Scientist: The target is a phage ABA sandwich domain-containing protein: MSLSDEIKAALEADSDLMDYLTGGIYNDVEEINRQNTPEAFDANGELEPCALIKLGTESKLRSGILNSVNTPITIYFYQRAGYNIIEPAMDLAYVDLNDKKIGSHVWNIEYDIAVHQQRDTALDCALGSLRFVAKRMREIEVAGS

The starting antibody Fv, numbered sequentially along each chain, is: VH: DVQLQESGPSLVKPSQTLSLTCSVTGDSVTSGYWSWIRKFPGNRLEYMGYVNSSGSTFYNPSLKSRISITRDTSKNQYYLDLNSVTTEDTATYYCANLHKRYWGQGTLVTVSA VL: DIVLTQSPATLSVTPGNSVSLSCRASQSSDNLLHWYQQKSHESPRLLIKFISERDSGIPSRFSGSGSGTDFTLSINSVETEDFGMYFCQQKFEGLTTFGGGTKLEIK

The predicted pose of the binder on its target:
């Protein structure tokens, strides 16, 4: 399982968060749109509250631990209009991820920054985001192990 | 086009286990929250519980040790088992995914001798 | 446990008149208060989500309002297809709860 898959699974296990994010959580697409994420939209083609996980530029840890890295994680939250749904969702996602160990190779996920009350011009919708940094070991698949 | 269809017996004797199947077409039970909800005579609705994408469950505390919700991802189905039923369990049973607005048509289950 | 108390239990109205249906929660819930309609021989249908947002395809004569523990569904100029049961629904600490319902019937 990839790191973004593990983050997605951890968030989806929070039923309260998923009550807000009726359009779902996505991780393997470039952007939210009707072609690639049709389930983020209702029957009339209107955006449902949803989230997109993106990994950022990964950097090497300098602690002397081989294969250890810092991996930025940004979670974008979208709402058709207003912020009253994605703001509680961002609070829940913060609680779900901050200072957590996710999967077997993540030592800690640390909250970094939130960006509130923005707009996505392509979707013409409300936007917010949370950024975390995962301190982890890069997994190398070993045959027969 | 998504469809949820309940199936199972319409009559169950007291003390037996009520077992229902929800067959899902047009979407996958491996994603989201899949629920059972029942409507009693007199039109009261009761949320019974869910199974989610990881197979984790939540059960209404009023049903706690009597209820089990499971799924079979290869058949794209999920199930309700309600043990030790009484006449008070007579209701129309719905499978549903509330987030996606999916509801089955409902199936009436009568518990009587 | 959350108790959702809906009133009145039955509401008789002449088509064309406006009505308000009440839902009171025993504890406050953030924005997770929703309204459902269920007509005879049909499954429930979501009308209003997050207190005040109409779901897709719901006529503008339906509106929701409220805050804290007191919530209202309003139907402006009731039409004959609007008769049936109305439920509020809330979620608190993982448990989804429905109100006892209000029956809207022709006067």
């Amino acid at each position: 399982m990839s790191l973004s898959d593990e983050i997605k699974a951890a968030l989806e296990a929070d039923s309260d968060l998923m009550d807000y994010l009726t359009g779902g959580i996505y991780n393997d697409v470039e952007e939210i749109n009707r072609q690639n994420t049709p389930e983020a939209f209702d029957a009339n083609g209107e955006l449902e509250p949803c989230a997109l996980i993106k990994l950022g530029t990964e950097s090497k840890l300098r602690s002397g631990i081989l294969n250890s890295v810092n991996t930025p994680i940004t979670i974008y939250f979208y709402q058709r209009a207003g912020y009253n749904i994605i703001e509680p969702a961002m609070d829940l996602a913060y609680v779900d991820l901050n200072d957590k160990k996710i999967g077997s190779h993540v030592w800690n996920i640390e909250y970094d920054i939130a960006v509130h009350q923005q707009r996505d011009t392509a979707l013409d919708c409300a936007l917010g985001s949370l950024r975390f940094v995962a301190k982890r070991m890069r997994e190398i698949e070993v045959a027969g192990s | 086009d998504v469809q949820l269809q309940e199936s199972g017996p319409s009559l169950v004797k007291p003390s037996q286990t009520l077992s229902l199947t929800c067959s899902v077409t047009g979407d996958s039970v491996t994603s989201g929250y899949w629920s059972w909800i029942r409507k009693f005579p007199g039109n009261r609705l009761e949320y019974m519980g869910y199974v989610n994408s990881s197979g984790s469950t939540f059960y209404n505390p009023s049903l706690k040790s009597r209820i089990s919700i499971t799924r079979d991802t290869s058949k794209n189905q999920y199930y309700l088992d309600l043990n030790s039923v009484t006449t008070e369990d007579t209701a129309t049973y719905y499978c549903a995914n509330l987030h996606k607005r999916y509801w089955g048509q409902g199936t009436l289950v009568t518990v009587s001798a | 446990d959350i108790v959702l108390t809906q009133s009145p239990a039955t509401l008789s109205v002449t088509p064309g008149n406006s009505v308000s249906l009440s839902c009171r929660a025993s504890q406050s819930s953030d924005n997770l208060l929703h309204w459902y309609q269920q007509k005879s021989h049909e499954s429930p249908r979501l009308l209003i989500k997050f207190i005040s947002e109409r779901d897709s395809g719901i006529p503008s004569r339906f509106s929701g309002s409220g805050s804290g523990t007191d919530f209202t569904l309003s139907i402006n100029s009731v039409e004959t297809e609007d008769f049936g049961m109305y439920f509020c629904q809330q979620k608190f600490e993982g448990l989804t709860t429905f109100g006892g319902g209000t029956k809207l019937e022709i006067k």

All structures and outcomes here are computed, not measured.

How does HC S54Q+H99Q alter recognition of the target?

Colleague: Predicted recognition improves, making this the baseline. HC Ser54 had no steady contact, while the longer glutamine hydrogen-bonds to the backbone of target Ala9. HC Gln99 loses the histidine's packing on target Met18 and hydrogen bond to Asp19. The new bond may outweigh that, but neither substitution is tested alone.

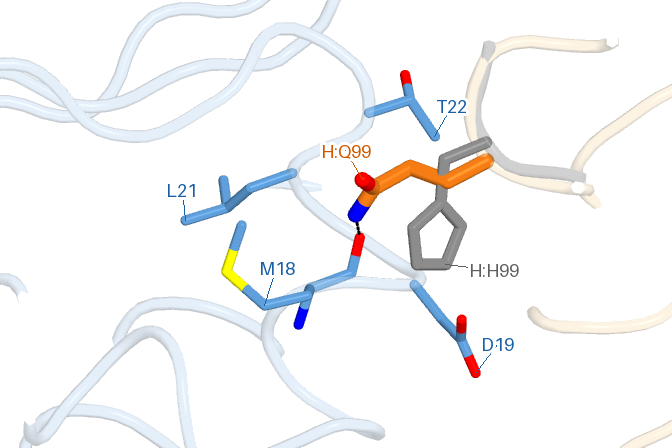
HC H99Q near target Met18, Asp19 and Thr22, with the old side chain gray, the new one orange and target residues blue. Dashes in these pictures mark polar contacts in a single prediction; only those that persist from model to model count as bonds in the text.

Scientist: Does HC Y33S+Y50W outperform the baseline?

Colleague: No, it is predicted to underperform badly. HC Tyr33, in CDR-H1, hydrogen-bonded to the backbone of target Glu12, Ala13 and Ser15 and packed on Ser15 and Met18. HC Tyr50 also rested against target Ser15. The variant cannot be placed reliably, so the cause is uncertain.

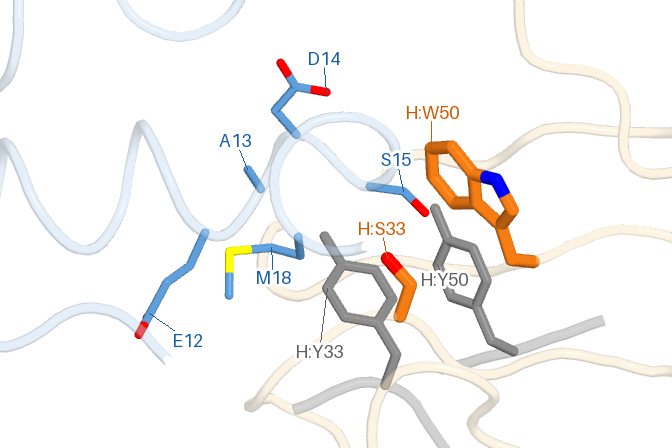
HC Y33S+Y50W beside target Glu12, Ala13, Ser15 and Met18.

Scientist: Does HC R101Y with LC E53F reduce affinity?

Colleague: No, predicted affinity seems steady. HC Tyr101 trades a salt bridge with target Glu48 for packing on Thr22. LC Glu53 only grazed the target, whereas phenylalanine lies against its Ile85. Gains and losses may cancel, and the baseline stays.

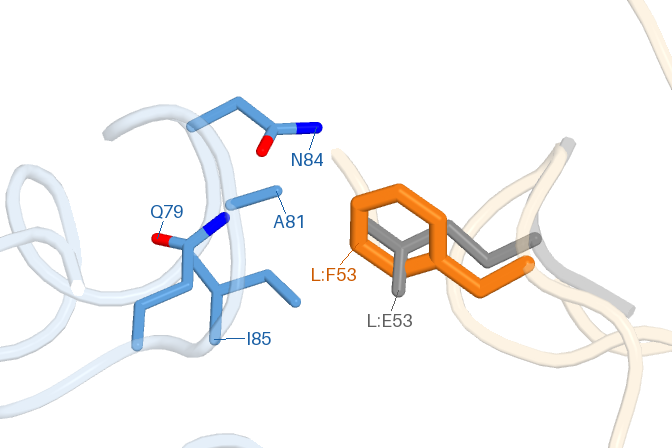
LC E53F near target Gln79, Asn84 and Ile85.

Scientist: Is HC Y33W with LC G94K deleterious?

Colleague: Yes, severely so in the prediction. The baseline has HC Tyr33's backbone bonds and LC Gly94 brushing target Asp16; the variant has no dependable binding arrangement. Tryptophan lacks the hydroxyl and both replacements add bulk, so either could be responsible.

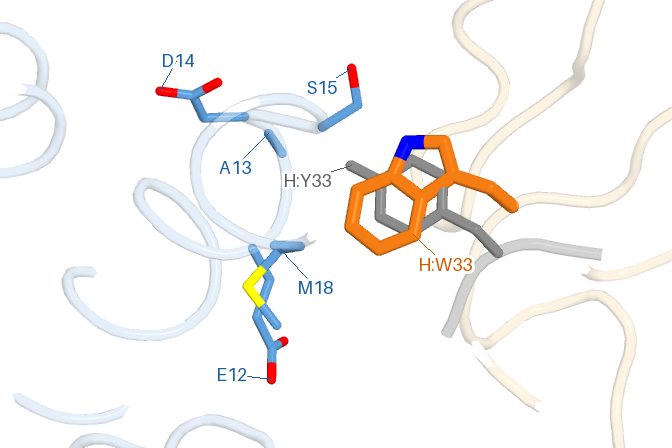
HC Y33W beside target Glu12, Ala13, Ser15 and Met18.

Scientist: True or false: HC D27Q with LC E53F makes a weaker binder.

Colleague: False; modelled binding barely shifts. HC Gln27 removes a like-charge pairing with target Glu39 but makes no lasting contact. LC Phe53 again meets target Ile85 without evident benefit. Neither is kept.

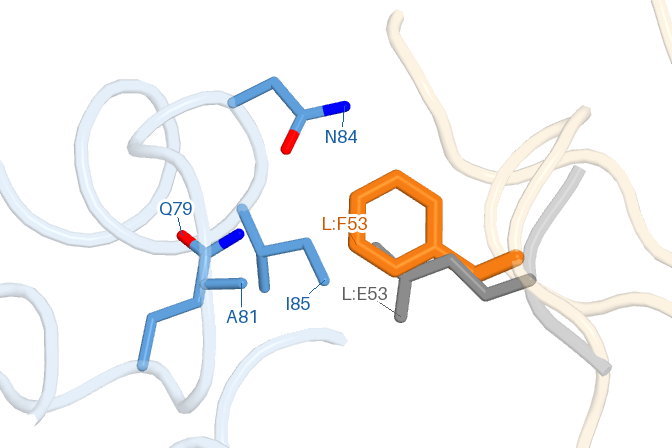
LC E53F with target Asn84 and Ile85.

Scientist: What does HC Y33V with LC S56Q do to recognition?

Colleague: Predicted recognition worsens. HC Val33 still touches target Ser15 but loses the backbone bonds and Met18 packing. LC Gln56 rests on target Ala43, giving up serine's contact with Asp42 and hydrogen bond to Asn44. New contacts elsewhere with target Ala13 and Thr22 apparently cannot compensate.

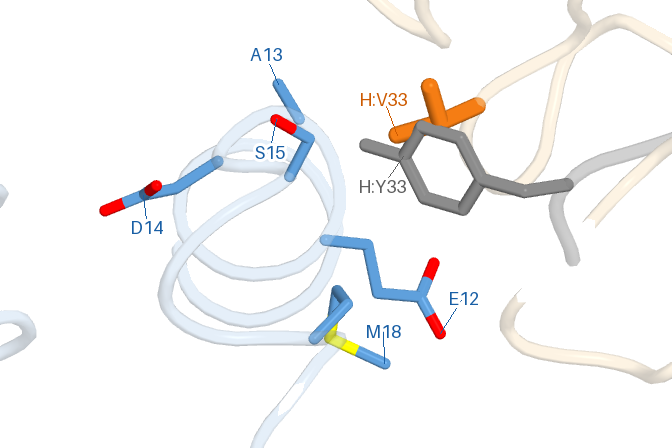
HC Y33V near target Glu12, Ser15 and Met18.

Scientist: Is it correct that HC Y33F with LC F50Y beats the baseline?

Colleague: No, it is predicted to underperform. HC Phe33 packs on target Ala13, Ser15 and Met18, but the hydrogen bonds disappear. LC Tyr50 keeps its packing on target Tyr20 and Ile85 and adds a bond to the Asp19 backbone. The missing hydroxyl at HC 33 is the likelier cost.

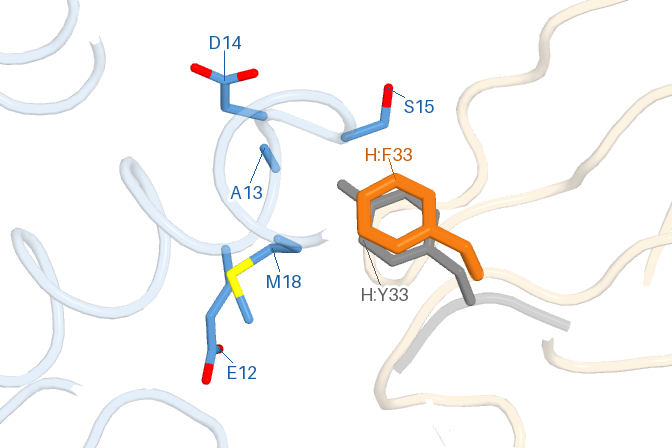
HC Y33F beside target Ala13, Ser15 and Met18.

Scientist: Does HC K100R with LC D30K lower affinity?

Colleague: No, predicted affinity rises, and this becomes the baseline. LC Asp30, in CDR-L1, hardly reached target Tyr20, while lysine forms a salt bridge with Asp91. HC 100 goes from skimming target Glu39 to no steady contact. The charge reversal plausibly helps on this acidic surface, though it isn't isolated.

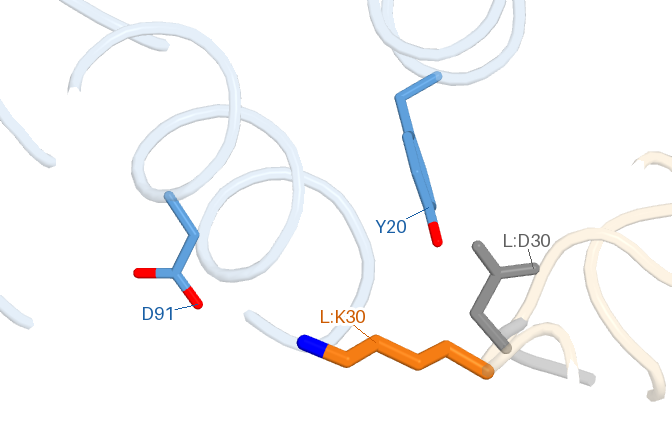
LC D30K with target Tyr20 and Asp91.

Scientist: Is HC S53R with LC G94N harmful to binding?

Colleague: Yes, it is predicted to be deleterious. HC Ser53 grazed target Glu12; arginine forms a salt bridge there but also approaches the positive Lys8. LC Asn94 keeps glycine's backbone bond to target Asp16 and adds a hydrogen bond to Ser15. Repulsion may offset these gains.

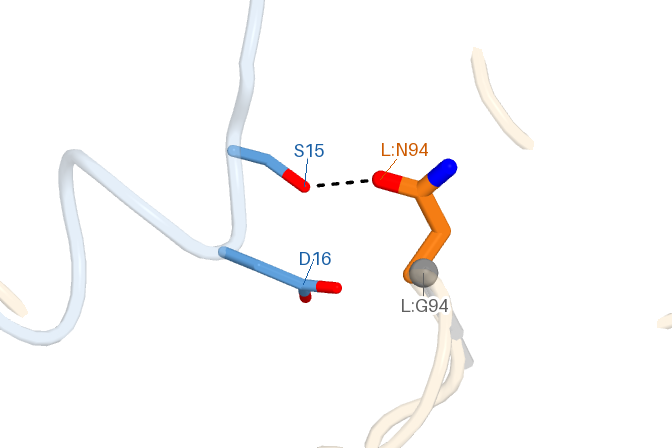
LC G94N beside target Ser15 and Asp16.

Scientist: True or false: HC Y50L with LC K91S weakens the binder.

Colleague: True, it is predicted to be much weaker. LC Lys91, in CDR-L3, formed salt bridges with target Asp16 and Asp19 and hydrogen-bonded to Ser15. Short, uncharged serine loses all of that. HC Leu50 also drops tyrosine's contact with target Ser15, and bonds to the target's Ala9 and Ala13 vanish, suggesting the whole patch loosens.

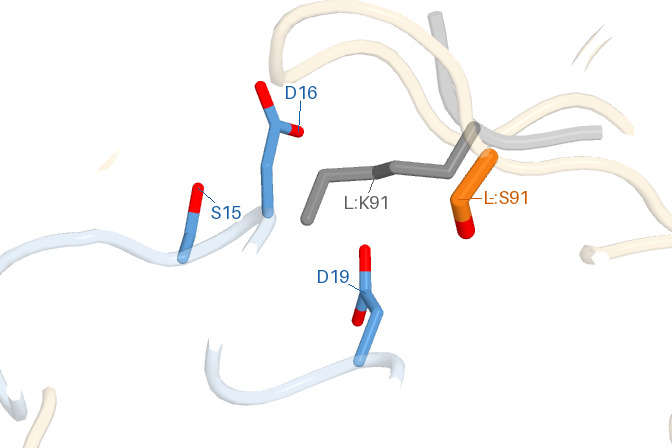
LC K91S near target Ser15, Asp16 and Asp19.

Scientist: How does LC N31V+G94L alter recognition?

Colleague: Predicted recognition is about unchanged, so the baseline holds. LC Val31 exchanges a hydrogen bond to the target's Asn84 backbone for packing on Tyr20, Asn84 and Ile85. LC Leu94 preserves the bond to target Asp16, which uses its own backbone and so needs no particular side chain.

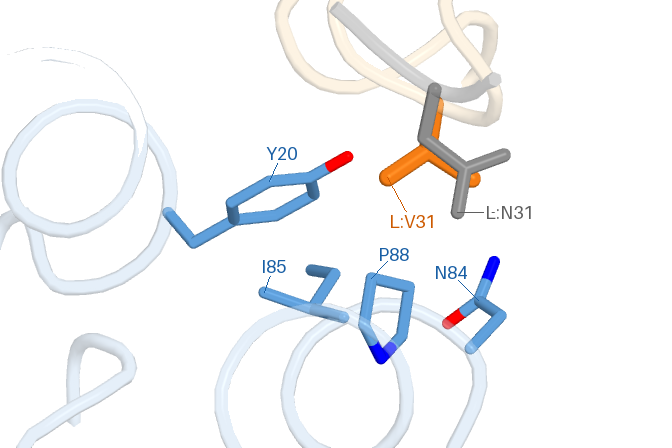
LC N31V among target Tyr20, Asn84 and Ile85.

Scientist: Does HC Q54Y with LC K91R outperform the baseline?

Colleague: No, it falls short in the prediction. HC Tyr54 replaces the bond to target Ala9 with packing on Ala9 and Glu12 and a hydrogen bond to Glu12. LC Arg91 keeps both salt bridges and adds packing, but loses the bond to the target's Ser15 backbone. The lost backbone bonds may matter, though the contacts give no clear explanation.

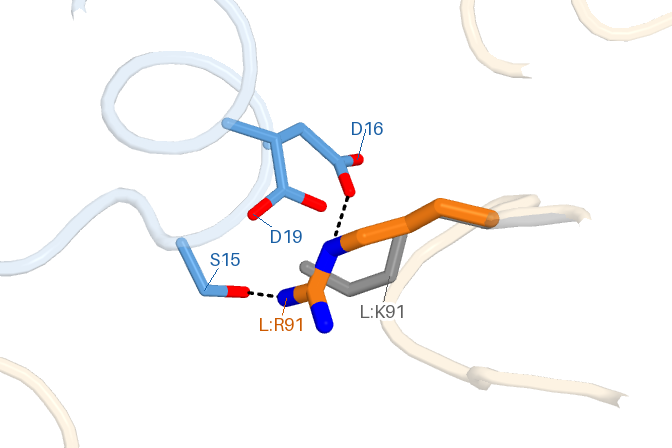
LC K91R with target Ser15, Asp16 and Asp19.

Scientist: Does HC S31K with LC K30R reduce affinity?

Colleague: No, computed affinity increases, giving a new baseline. HC Ser31 had no stable partner, whereas lysine forms a salt bridge with target Glu39. LC Arg30 retains the bridge to target Asp91 and adds packing on Pro88. Either or both could contribute.

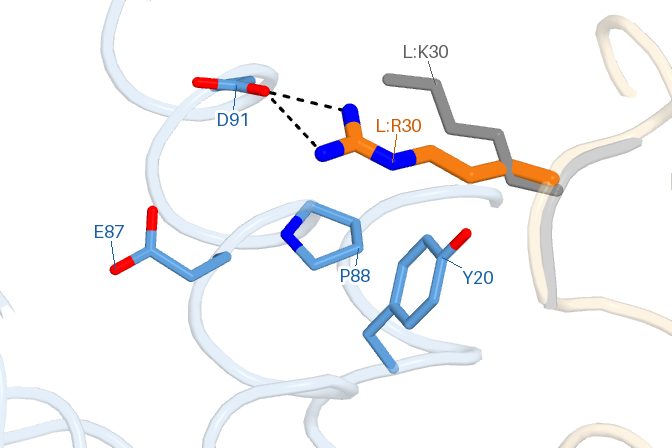
LC K30R beside target Pro88 and Asp91.

Scientist: Is LC S29F+F50Y deleterious?

Colleague: No, it is predicted to be neutral and isn't kept. LC Phe29 makes no steady contact where serine brushed target Tyr20. LC Tyr50 keeps its packing and bonds to the backbone of target Asp19 and Tyr20, but LC Lys91 loses its bond to the target's Ser15 backbone. This hints that F50Y was tolerated earlier and HC Y33F caused that decline.

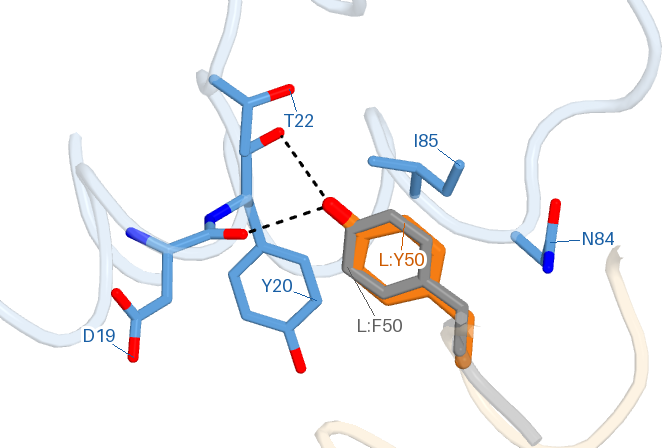
LC F50Y near target Asp19, Tyr20 and Ile85.

Scientist: Which design is best overall?

Colleague: The one carrying HC S31K+S54Q+H99Q+K100R and LC D30R, predicted to bind far better than the start: VH: DVQLQESGPSLVKPSQTLSLTCSVTGDSVTKGYWSWIRKFPGNRLEYMGYVNSQGSTFYNPSLKSRISITRDTSKNQYYLDLNSVTTEDTATYYCANLQRRYWGQGTLVTVSA VL: DIVLTQSPATLSVTPGNSVSLSCRASQSSRNLLHWYQQKSHESPRLLIKFISERDSGIPSRFSGSGSGTDFTLSINSVETEDFGMYFCQQKFEGLTTFGGGTKLEIK

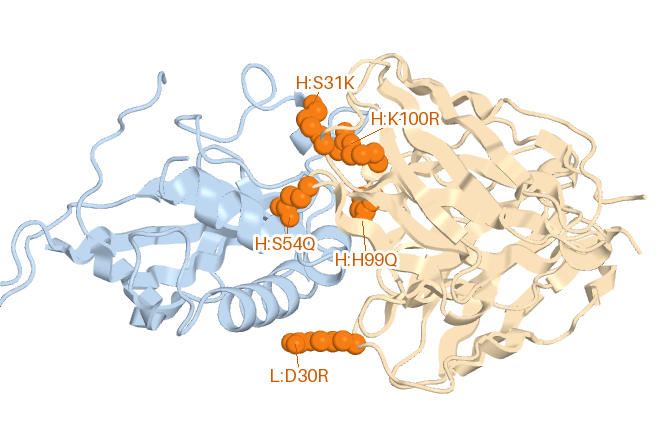
The final complex, with the target pale blue, the binder pale orange and side chains that differ from the start as orange spheres.

Scientist: What does this target want from a binder?

Colleague: The predictions favor tyrosine at HC 33 and lysine at LC 91, gripping the target from Glu12 to Asp19, with HC Tyr50 alongside. Every variant replacing one of them fares worse, although always with a second substitution.

They also favor positive side chains at HC 31 and LC 30, facing target Glu39 and Asp91, glutamine at HC 54 for the Ala9 backbone, and an aromatic ring at LC 50 against Tyr20 and Ile85. In the final model, HC Gln99 also hydrogen-bonds to target Asp19, and HC Arg100 to the backbone of Thr22 and Glu39.

Avoid removing the HC Tyr33 hydroxyl or the LC Lys91 charge, and be wary of positive charge near target Lys8. Extra hydrophobic packing around target Ile85 shows no predicted benefit.